# A nanobody against a Bacillus thioredoxin family protein

The starting design is a 116-residue nanobody modelled against a thioredoxin family protein from Bacillus. Every structure and binding outcome described here comes from computation, not experiment.

Target sequence: MVVEEWQEIRTGDIMKHKELALFLFTPICGTCKLAEKMLTVIQELLPDFPIKKVNLNYTPELASEWEIQSVPCLLLFKHGVLIKKIFAFQSVDYLYKEIKYLCSTEE

Starting nanobody: QVQLQESGGGLVQAGGSLRLSCVASGRTLSNHEMVWFRQAPGKERKFVAAIKDRTTVYAESVKGRFTISRDNAKNTVHLQMNSLKPEDTAVYYCHSFLLGLREHYWGKGTQVTVSS

Modelled complex:
């Protein structure tokens, strides 16, 4: 399983998913490679949960829009609304629990 | 007023070499991540190579053929392109990015055409 890359993001792309995780990275970011491997494991555990990655070099204005100051970063959306920003990935178990919690709420 | 200006593009036969330059003006960008992108006719813009400090990274399609380098004293980034192929034909763009200060700049691009 690989995390699908979105080159450019529009609001409509985010809003068509009930729940969505966006992984923000840049190619030069060394720790982003490990973070992506963790998300690949999550994708195998949750094959129907949409996880997309975004290279901020293509869309640098999103850093200002969502107040992102570092990568790697995982953004959790529900019904198009940004619910949580995760900068410290910690472990696969941590990320799995955060995503399961996101999916279990109806807000 | 930061400006990025690419140069060094042109027409070259397959197997040949070109060296692109990107000169920044307005202020020093030595702490920025500097990136080359390319856009072939009718296709999306694609990442080519990046450099920050002493670290470099390359798209798989150009590894071993292209080399990115940086001269901070001249506020310039280079892309040495060897063993060029027709599929390398594109407009090449220089991009600078500093996430911590949310700064980014784009150049206007330089055309590279590789004939078979």
């Amino acid at each position: 399983m690989v995390v699908e890359e979105w080159q450019e993001i529009r609001t409509g792309d985010i809003m068509k998913h009930k729940e969505l995780a966006l992984f923000l990275f840049t190619p030069i970011c060394g720790t982003c490679k490990l973070a992506e491997k963790m998300l690949t494991v999550i994708q195998e555990l949750l094959p129907d949960f949409p996880i997309k990655k975004v290279n901020l070099n293509y869309t640098p204005e999103l850093a200002s829009e969502w107040e992102i100051q570092s990568v790697p970063c995982l953004l959790l959306f529900k019904h198009g609304v940004l619910i949580k920003k995760i900068f410290a990935f910690q472990s696969v178990d941590y990320l799995y629990k955060e995503i399961k919690y996101l999916c279990s709420t109806e807000e | 007023q930061v400006q990025l200006q690419e140069s060094g593009g042109g027409l070259v036969q397959a197997g040949g070499s070109l060296r692109l330059s990107c000169v920044a003006s307005g202020r020093t960008l030595s702490n920025h991540e500097m990136v080359w992108f390319r856009q072939a006719p009718g296709k999306e813009r694609k990442f080519v190579a990046a450099i920050k400090d002493r670290t470099t990274v390359y798209a798989e399609s150009v590894k071993g053929r292209f080399t990115i380098s940086r001269d901070n004293a001249k506020n310039t980034v280079h892309l040495q392109m060897n063993s060029l192929k027709p599929e390398d034909t594109a407009v090449y763009y220089c991009h600078s990015f500093l996430l911590g200060l949310r700064e980014h700049y784009w150049g206007k691009g330089t055309q590279v055409t590789v004939s078979s």

Residues are numbered sequentially along each chain, without an antibody scheme. The binder's Glu33 (CDR1) and Thr55 and Val57 (CDR2) gather at the target's loop around Pro27 and Ile28. Framework residues Phe37 and Phe47 cover target Tyr58. CDR3 runs along the target's helical stretch from Leu56 to Ser64 and reaches the loop from Glu67 to Val71.

Each new design is made from, and compared with, the best so far, called the parent. Substitutions are always in the binder.

## 1. Position 99

The first design has isoleucine in place of Leu99, a CDR3 residue lying against target Leu56 and Ile68 through Val71. Were the binder to take on this substitution, the predicted result would be better binding.

Ile99 keeps target Ile68, Gln69 and Ser70 but releases Leu56 and Val71. Elsewhere, binder Glu33 and Glu44 gain hydrogen bonds to target Thr26 and Gln7, respectively. The differently branched side chain may let the whole nanobody settle better. This design becomes the parent.

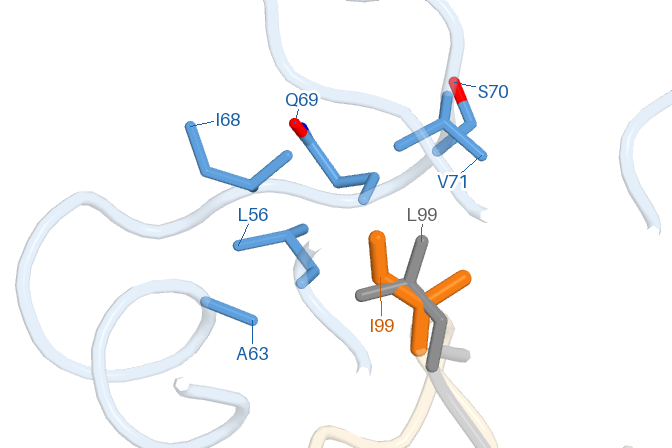
Isoleucine in place of Leu99 near target Ile68 to Val71, with the old side chain gray, the new one orange and target residues blue. Dashes in these pictures mark polar contacts in a single prediction; the discussion ignores those that don't recur across predictions.

## 2. Positions 52 and 99

Next come histidine in place of Lys52, which touches target Ile28 from CDR2, and tyrosine in place of Ile99, beside target Ile68 to Ser70. For this pair, predicted binding worsens greatly.

No reliable pose emerges. Tyrosine may be too bulky beside the target loop, but either substitution could be responsible.

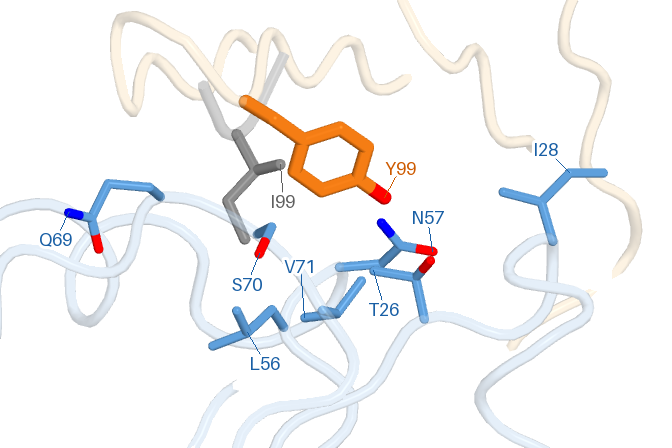
Tyrosine in place of Ile99, overlaid on the parent's pose near target Gln69, Ser70 and Val71.

## 3. Positions 33 and 102

Glycine goes in place of Glu33, which hydrogen-bonds to target Thr26 and Asn57. Lysine goes in place of Arg102, which lies over target Ala63, Ser64 and Glu67 and bonds to the Glu67 backbone. This variant is predicted to bind far less strongly.

Its placement is uncertain. Glycine cannot make glutamate's side-chain bonds, a plausible cost, though lysine may contribute.

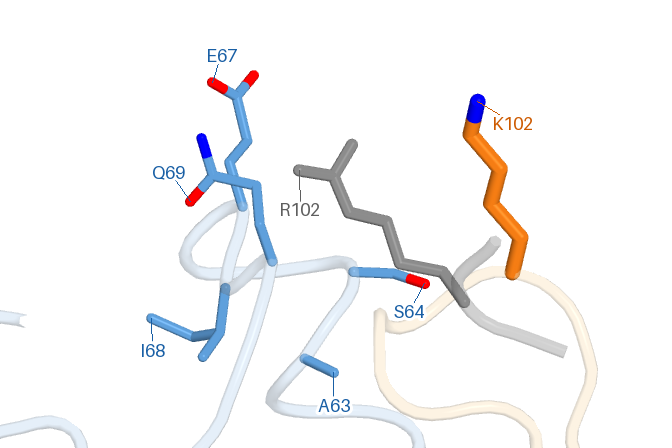
Lysine in place of Arg102, overlaid on the parent's pose near target Ala63, Ser64 and Glu67.

## 4. Positions 33 and 99

This design has aspartate in place of Glu33, the partner of target Thr26 and Asn57, and methionine in place of Ile99, beside target Ile68 to Ser70. The computed outcome for engagement of the target is a large loss.

The model finds no convincing arrangement. Aspartate keeps the charge but may fall short of glutamate's partners, while flexible methionine may fit less snugly.

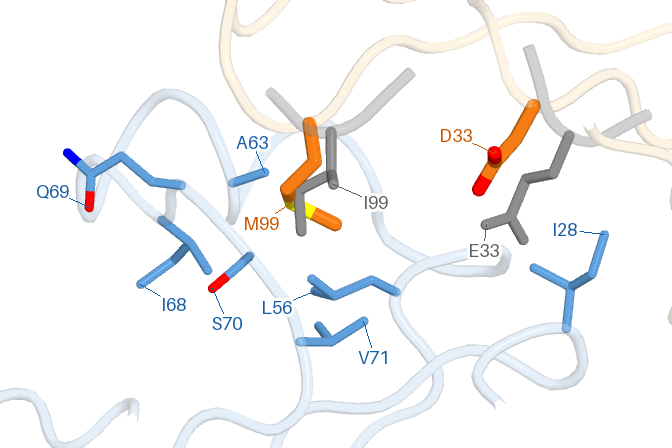
Methionine in place of Ile99 and aspartate in place of Glu33, with target Ile28 and Ile68 to Val71.

## 5. Position 51

Here glycine stands in place of Ile51, a CDR2 residue that only grazes target Ile28. Were the binder to take this on, the expected result would be a large loss of binding.

No dependable pose remains. So faint a contact does not explain the loss, which might instead reflect a loosening of CDR2.

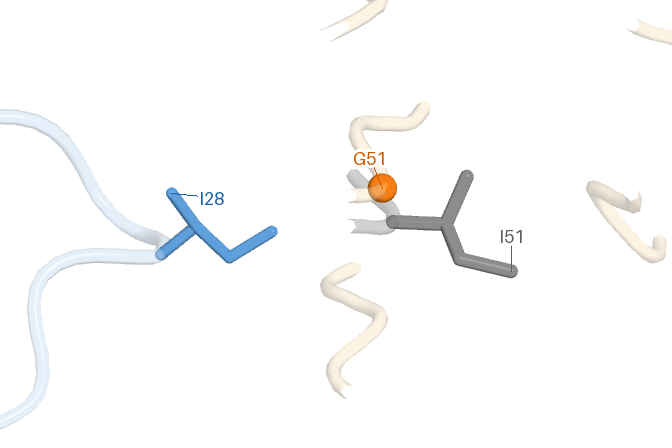
Glycine in place of Ile51, with target Ile28.

## 6. Positions 33 and 100

The substitutions are glutamine in place of Glu33, bonded to target Thr26 and Asn57, and asparagine in place of Gly100, which brushes target Gln69 from CDR3. With both present, modelled binding worsens sharply.

The complex cannot be placed with confidence. Glutamine keeps the length but drops the charge and turns an acceptor into a donor, which may spoil the bonding. Asparagine's share is unknown.

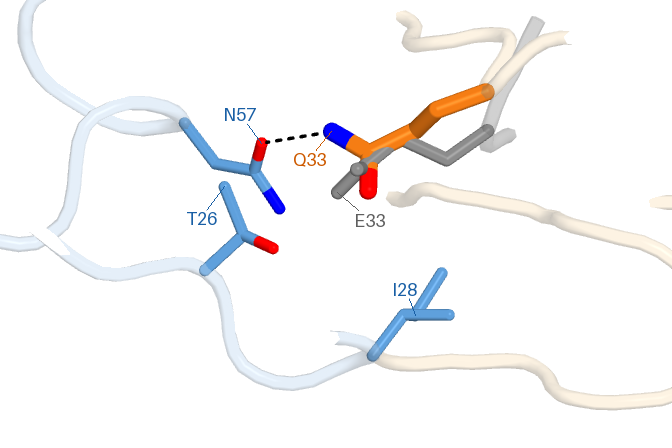
Glutamine in place of Glu33, with target Thr26, Ile28 and Asn57.

## 7. Position 57

Methionine goes in place of binder Val57, which rests on target Pro27 and Ile28. The methionine variant is expected to bind much more weakly.

It yields no trustworthy pose. Both residues are hydrophobic, so the likely problem is length, with little room against this target loop.

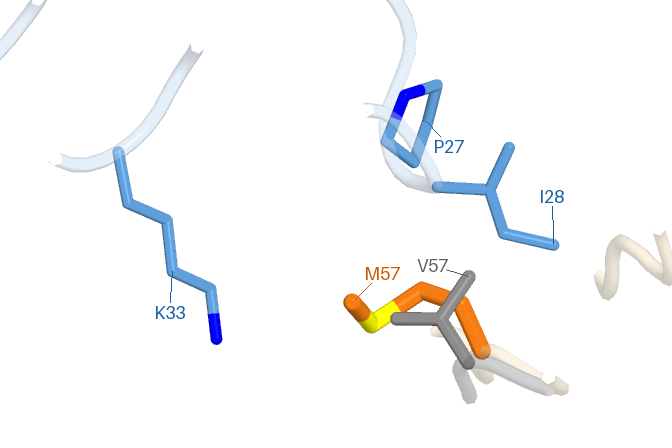
Methionine in place of Val57, with target Pro27, Ile28 and Lys33.

## 8. Positions 51 and 102

This design combines glycine in place of Ile51, at the fringe of target Ile28, with tryptophan in place of Arg102, over target Ala63, Ser64 and Glu67. The predicted outcome for engagement is an improvement.

Trp102 keeps that footprint, extends it to target Ile68 and Gln69, and hydrogen-bonds to the backbone of Ile68 instead of Glu67. Gly51 still hardly touches the target. Binder Ala50 leaves target Ile28, and binder His95 loses a bond to the target's Asn57 backbone.

Since glycine alone fares badly in design 5, the gain probably comes from tryptophan, which offers both a broad ring and a hydrogen-bond donor. Both substitutions pass into the new parent.

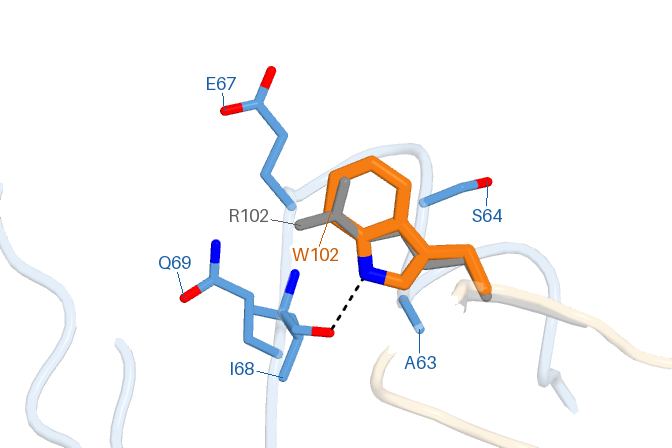
Tryptophan in place of Arg102, with target Ala63, Ser64 and Glu67 to Gln69.

## 9. Positions 33 and 102

Asparagine goes in place of Glu33, bonded to target Thr26 and Asn57, and lysine in place of Trp102, spread from target Ala63 to Gln69. Were the binder to adopt both, predicted binding would fall steeply.

No credible pose is found. The pair shortens and neutralizes one side chain and strips the ring from the other, so both sites may suffer.

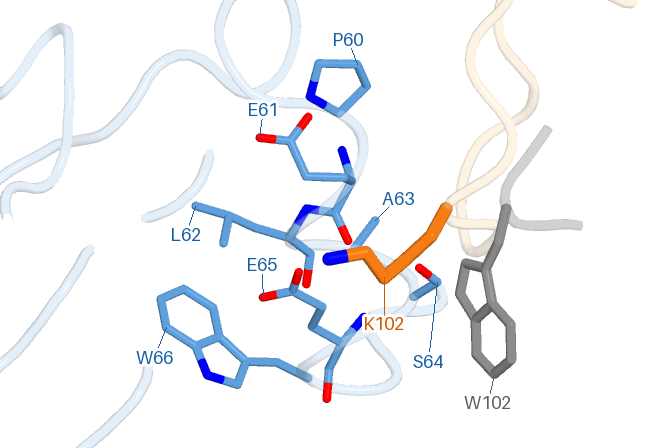
Lysine in place of Trp102, overlaid on the parent's pose beside target Pro60 to Trp66.

## 10. Position 104

Alanine stands in place of His104, a CDR3 residue against target Pro60 and Glu61. For this substitution, computed binding worsens greatly.

Ala104 reaches only Pro60. Binder Arg45 and Trp102 gain hydrogen bonds, but packing is lost between binder Glu33 and target Thr26, binder Phe47 and target Tyr58, and binder His95 and target Pro60. The histidine ring seems to steady the wider interface.

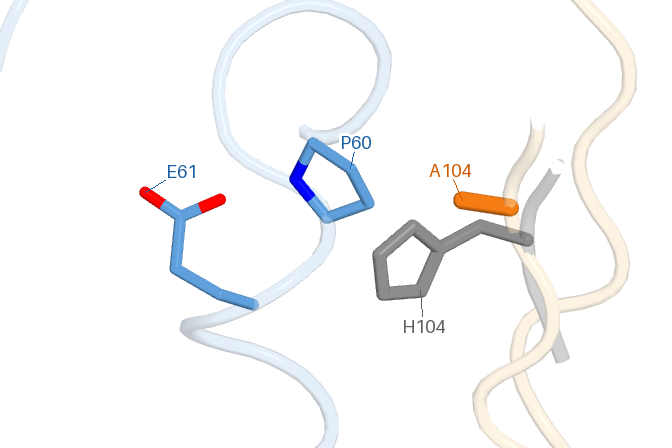
Alanine in place of His104, with target Pro60 and Glu61.

## 11. Positions 97 and 100

This design has leucine in place of Phe97, which meets target Thr26, Leu56 and Pro60 from CDR3, and arginine in place of Gly100, just touching target Gln69. The variant is predicted to bind less strongly.

Leu97 keeps Leu56 and Pro60, but it and binder Glu33 both stop packing on target Thr26. Arg100 adds no real contact. Leucine may fill the space less well than a ring, though the substitutions cannot be separated.

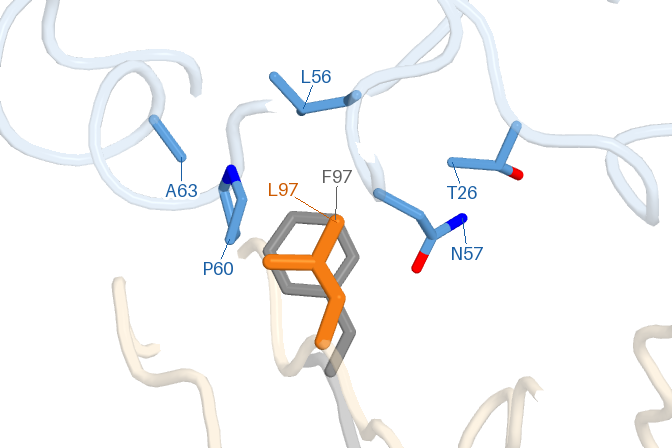
Leucine in place of Phe97, with target Thr26, Leu56, Asn57 and Pro60.

## 12. Positions 57 and 100

Alanine goes in place of both binder Val57, on target Pro27 and Ile28, and Gly100, at the edge of target Gln69. The modelled outcome for engagement is a large improvement.

Ala57 touches only Pro27, and Ala100 makes a backbone hydrogen bond to Gln69. Binder Ala50 now reaches target Pro27, His95 bonds to target Asn57, and Phe97 trades target Thr26 for Asn57.

A smaller residue at 57 may allow a closer approach, consistent with methionine's poor showing, while alanine at 100 may stiffen CDR3. Neither is tested alone, and both enter the new parent.

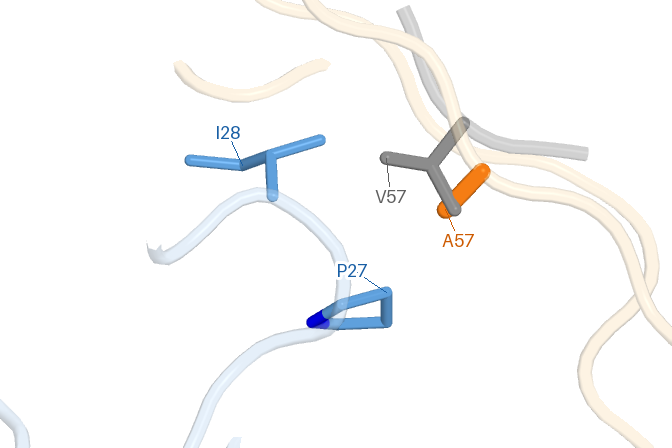
Alanine in place of Val57, with target Pro27 and Ile28.

## 13. Positions 35 and 102

Threonine goes in place of Val35, which touches target Asn57 from CDR1, and phenylalanine in place of Trp102, which covers target Ala63 to Gln69 and bonds to the Ile68 backbone. Were the binder to accept both, the expected result would be weaker binding.

Thr35 gains a hydrogen bond to Asn57, but Phe102 loses Ile68 entirely, and binder Ala50 leaves target Pro27. Phenylalanine lacks tryptophan's ring NH, which may outweigh the new bond.

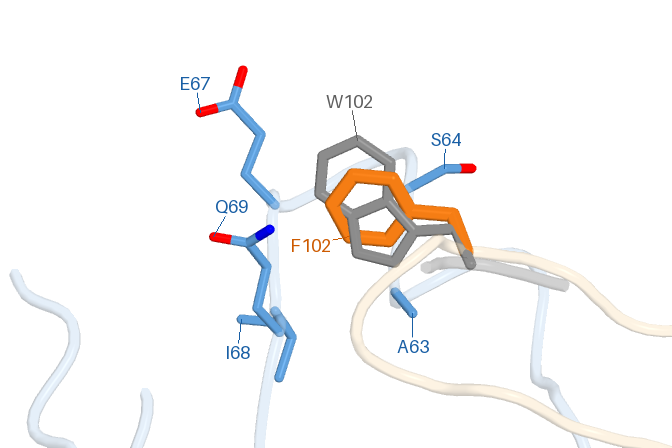
Phenylalanine in place of Trp102, with target Ala63, Ser64 and Glu67 to Gln69.

## 14. Positions 35 and 55

Isoleucine stands in place of both Val35, against target Asn57, and Thr55, against target Ile28. With this pair, predicted binding worsens.

Each keeps its partner, but binder His95 loses target Asn57 and binder Ala50 loses target Pro27. The added bulk may hold the surfaces slightly apart.

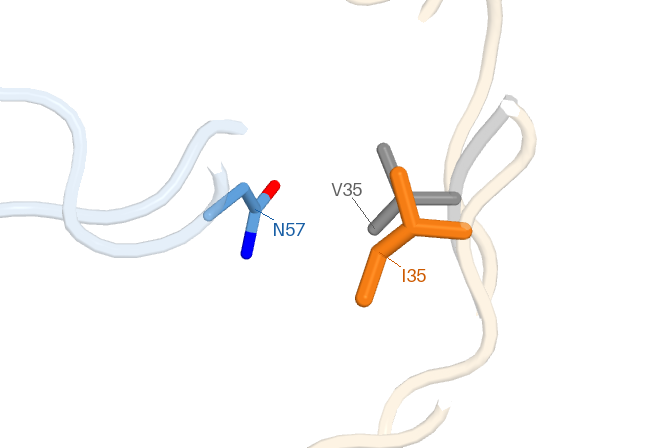
Isoleucine in place of Val35, with target Asn57.

## 15. Positions 52 and 100

This design has histidine in place of Lys52, on target Ile28, and proline in place of Ala100, whose backbone bonds to target Gln69. The variant is expected to bind far less strongly.

His52 still meets Ile28, whereas Pro100 loses the bond and merely skims Gln69. Proline restricts the backbone and lacks an amide hydrogen, making it a likely cause. However, histidine also appears in design 2 and remains suspect.

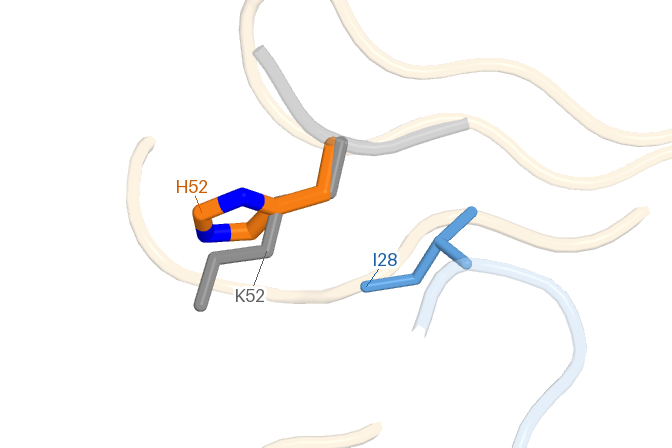
Histidine in place of Lys52, with target Ile28.

## 16. Positions 52 and 97

Tyrosine goes in place of Lys52, beside target Ile28, and asparagine in place of Phe97, against target Leu56, Asn57 and Pro60. The computed outcome for engagement is a severe loss.

The pose becomes unreliable. Small, polar asparagine seems ill suited to the leucine and proline surface, and tyrosine may add crowding.

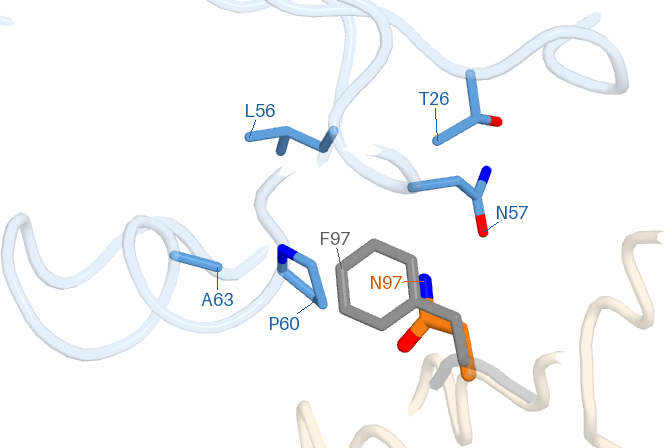
Asparagine in place of Phe97, overlaid on the parent's pose near target Leu56, Asn57 and Pro60.

## 17. Position 102

The sole substitution is lysine in place of Trp102, which covers target Ala63, Ser64 and Glu67 to Gln69. Were the binder to take it on, predicted binding would weaken.

Lys102 still bonds to the Ile68 backbone but no longer packs against Ile68 or Gln69, and binder Ala100 loses its bond to Gln69. A donor alone appears insufficient without the ring. The loss is milder than in design 9, which casts suspicion on Asn33 there, although the parents differ.

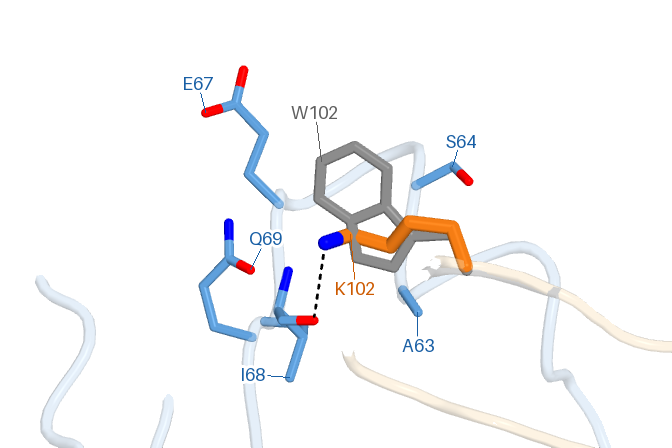
Lysine in place of Trp102, with target Ala63, Ser64 and Glu67 to Gln69.

## 18. Positions 50 and 51

Isoleucine goes in place of Ala50, on target Pro27, and proline in place of Gly51, barely within reach of target Ile28. For these neighbouring substitutions, modelled binding worsens greatly.

No well-defined pose results. Isoleucine may crowd Pro27, proline may distort CDR2, or both.

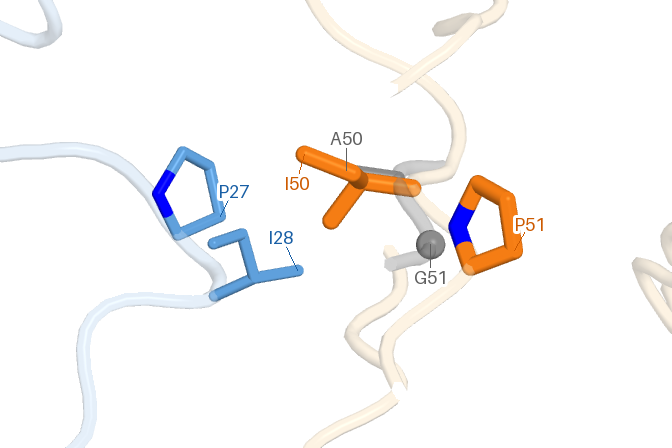
Isoleucine in place of Ala50 and proline in place of Gly51, overlaid on the parent's pose near target Pro27 and Ile28.

## What the target wants

Design 12 is the best overall, carrying Gly51, Ala57, Ile99, Ala100 and Trp102. Its interface is confidently modelled, and it is predicted to bind far better than the start.

Final sequence: QVQLQESGGGLVQAGGSLRLSCVASGRTLSNHEMVWFRQAPGKERKFVAAGKDRTTAYAESVKGRFTISRDNAKNTVHLQMNSLKPEDTAVYYCHSFLIALWEHYWGKGTQVTVSS

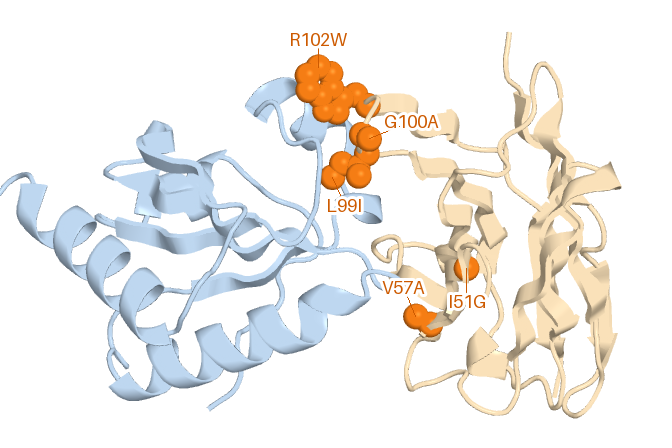
The final complex, with the target pale blue, the binder pale orange and side chains that differ from the start as orange spheres.

Along the target's Ala63 to Ser70 stretch, the predictions favor tryptophan at binder position 102 for breadth and hydrogen bonding, isoleucine at 99, and a small residue at 100 whose backbone can bond to target Gln69. Around target Leu56 and Pro60, they favor the rings of binder Phe97 and His104. Binder Phe37 and Phe47 cover target Tyr58 but are never varied.

Target Thr26 and Asn57 appear to want glutamate at binder position 33, although every replacement comes with a second substitution. Binder Val35 and His95 complete the contact with Asn57. Near target Pro27 and Ile28, the predictions favor small residues at binder positions 50 and 57, with Lys52 and Thr55 retained. Gly51 is best read as tolerated alongside Trp102.

The predictions argue against added bulk in CDR2, proline at 51 or 100, replacing Glu33, and shrinking the CDR3 rings.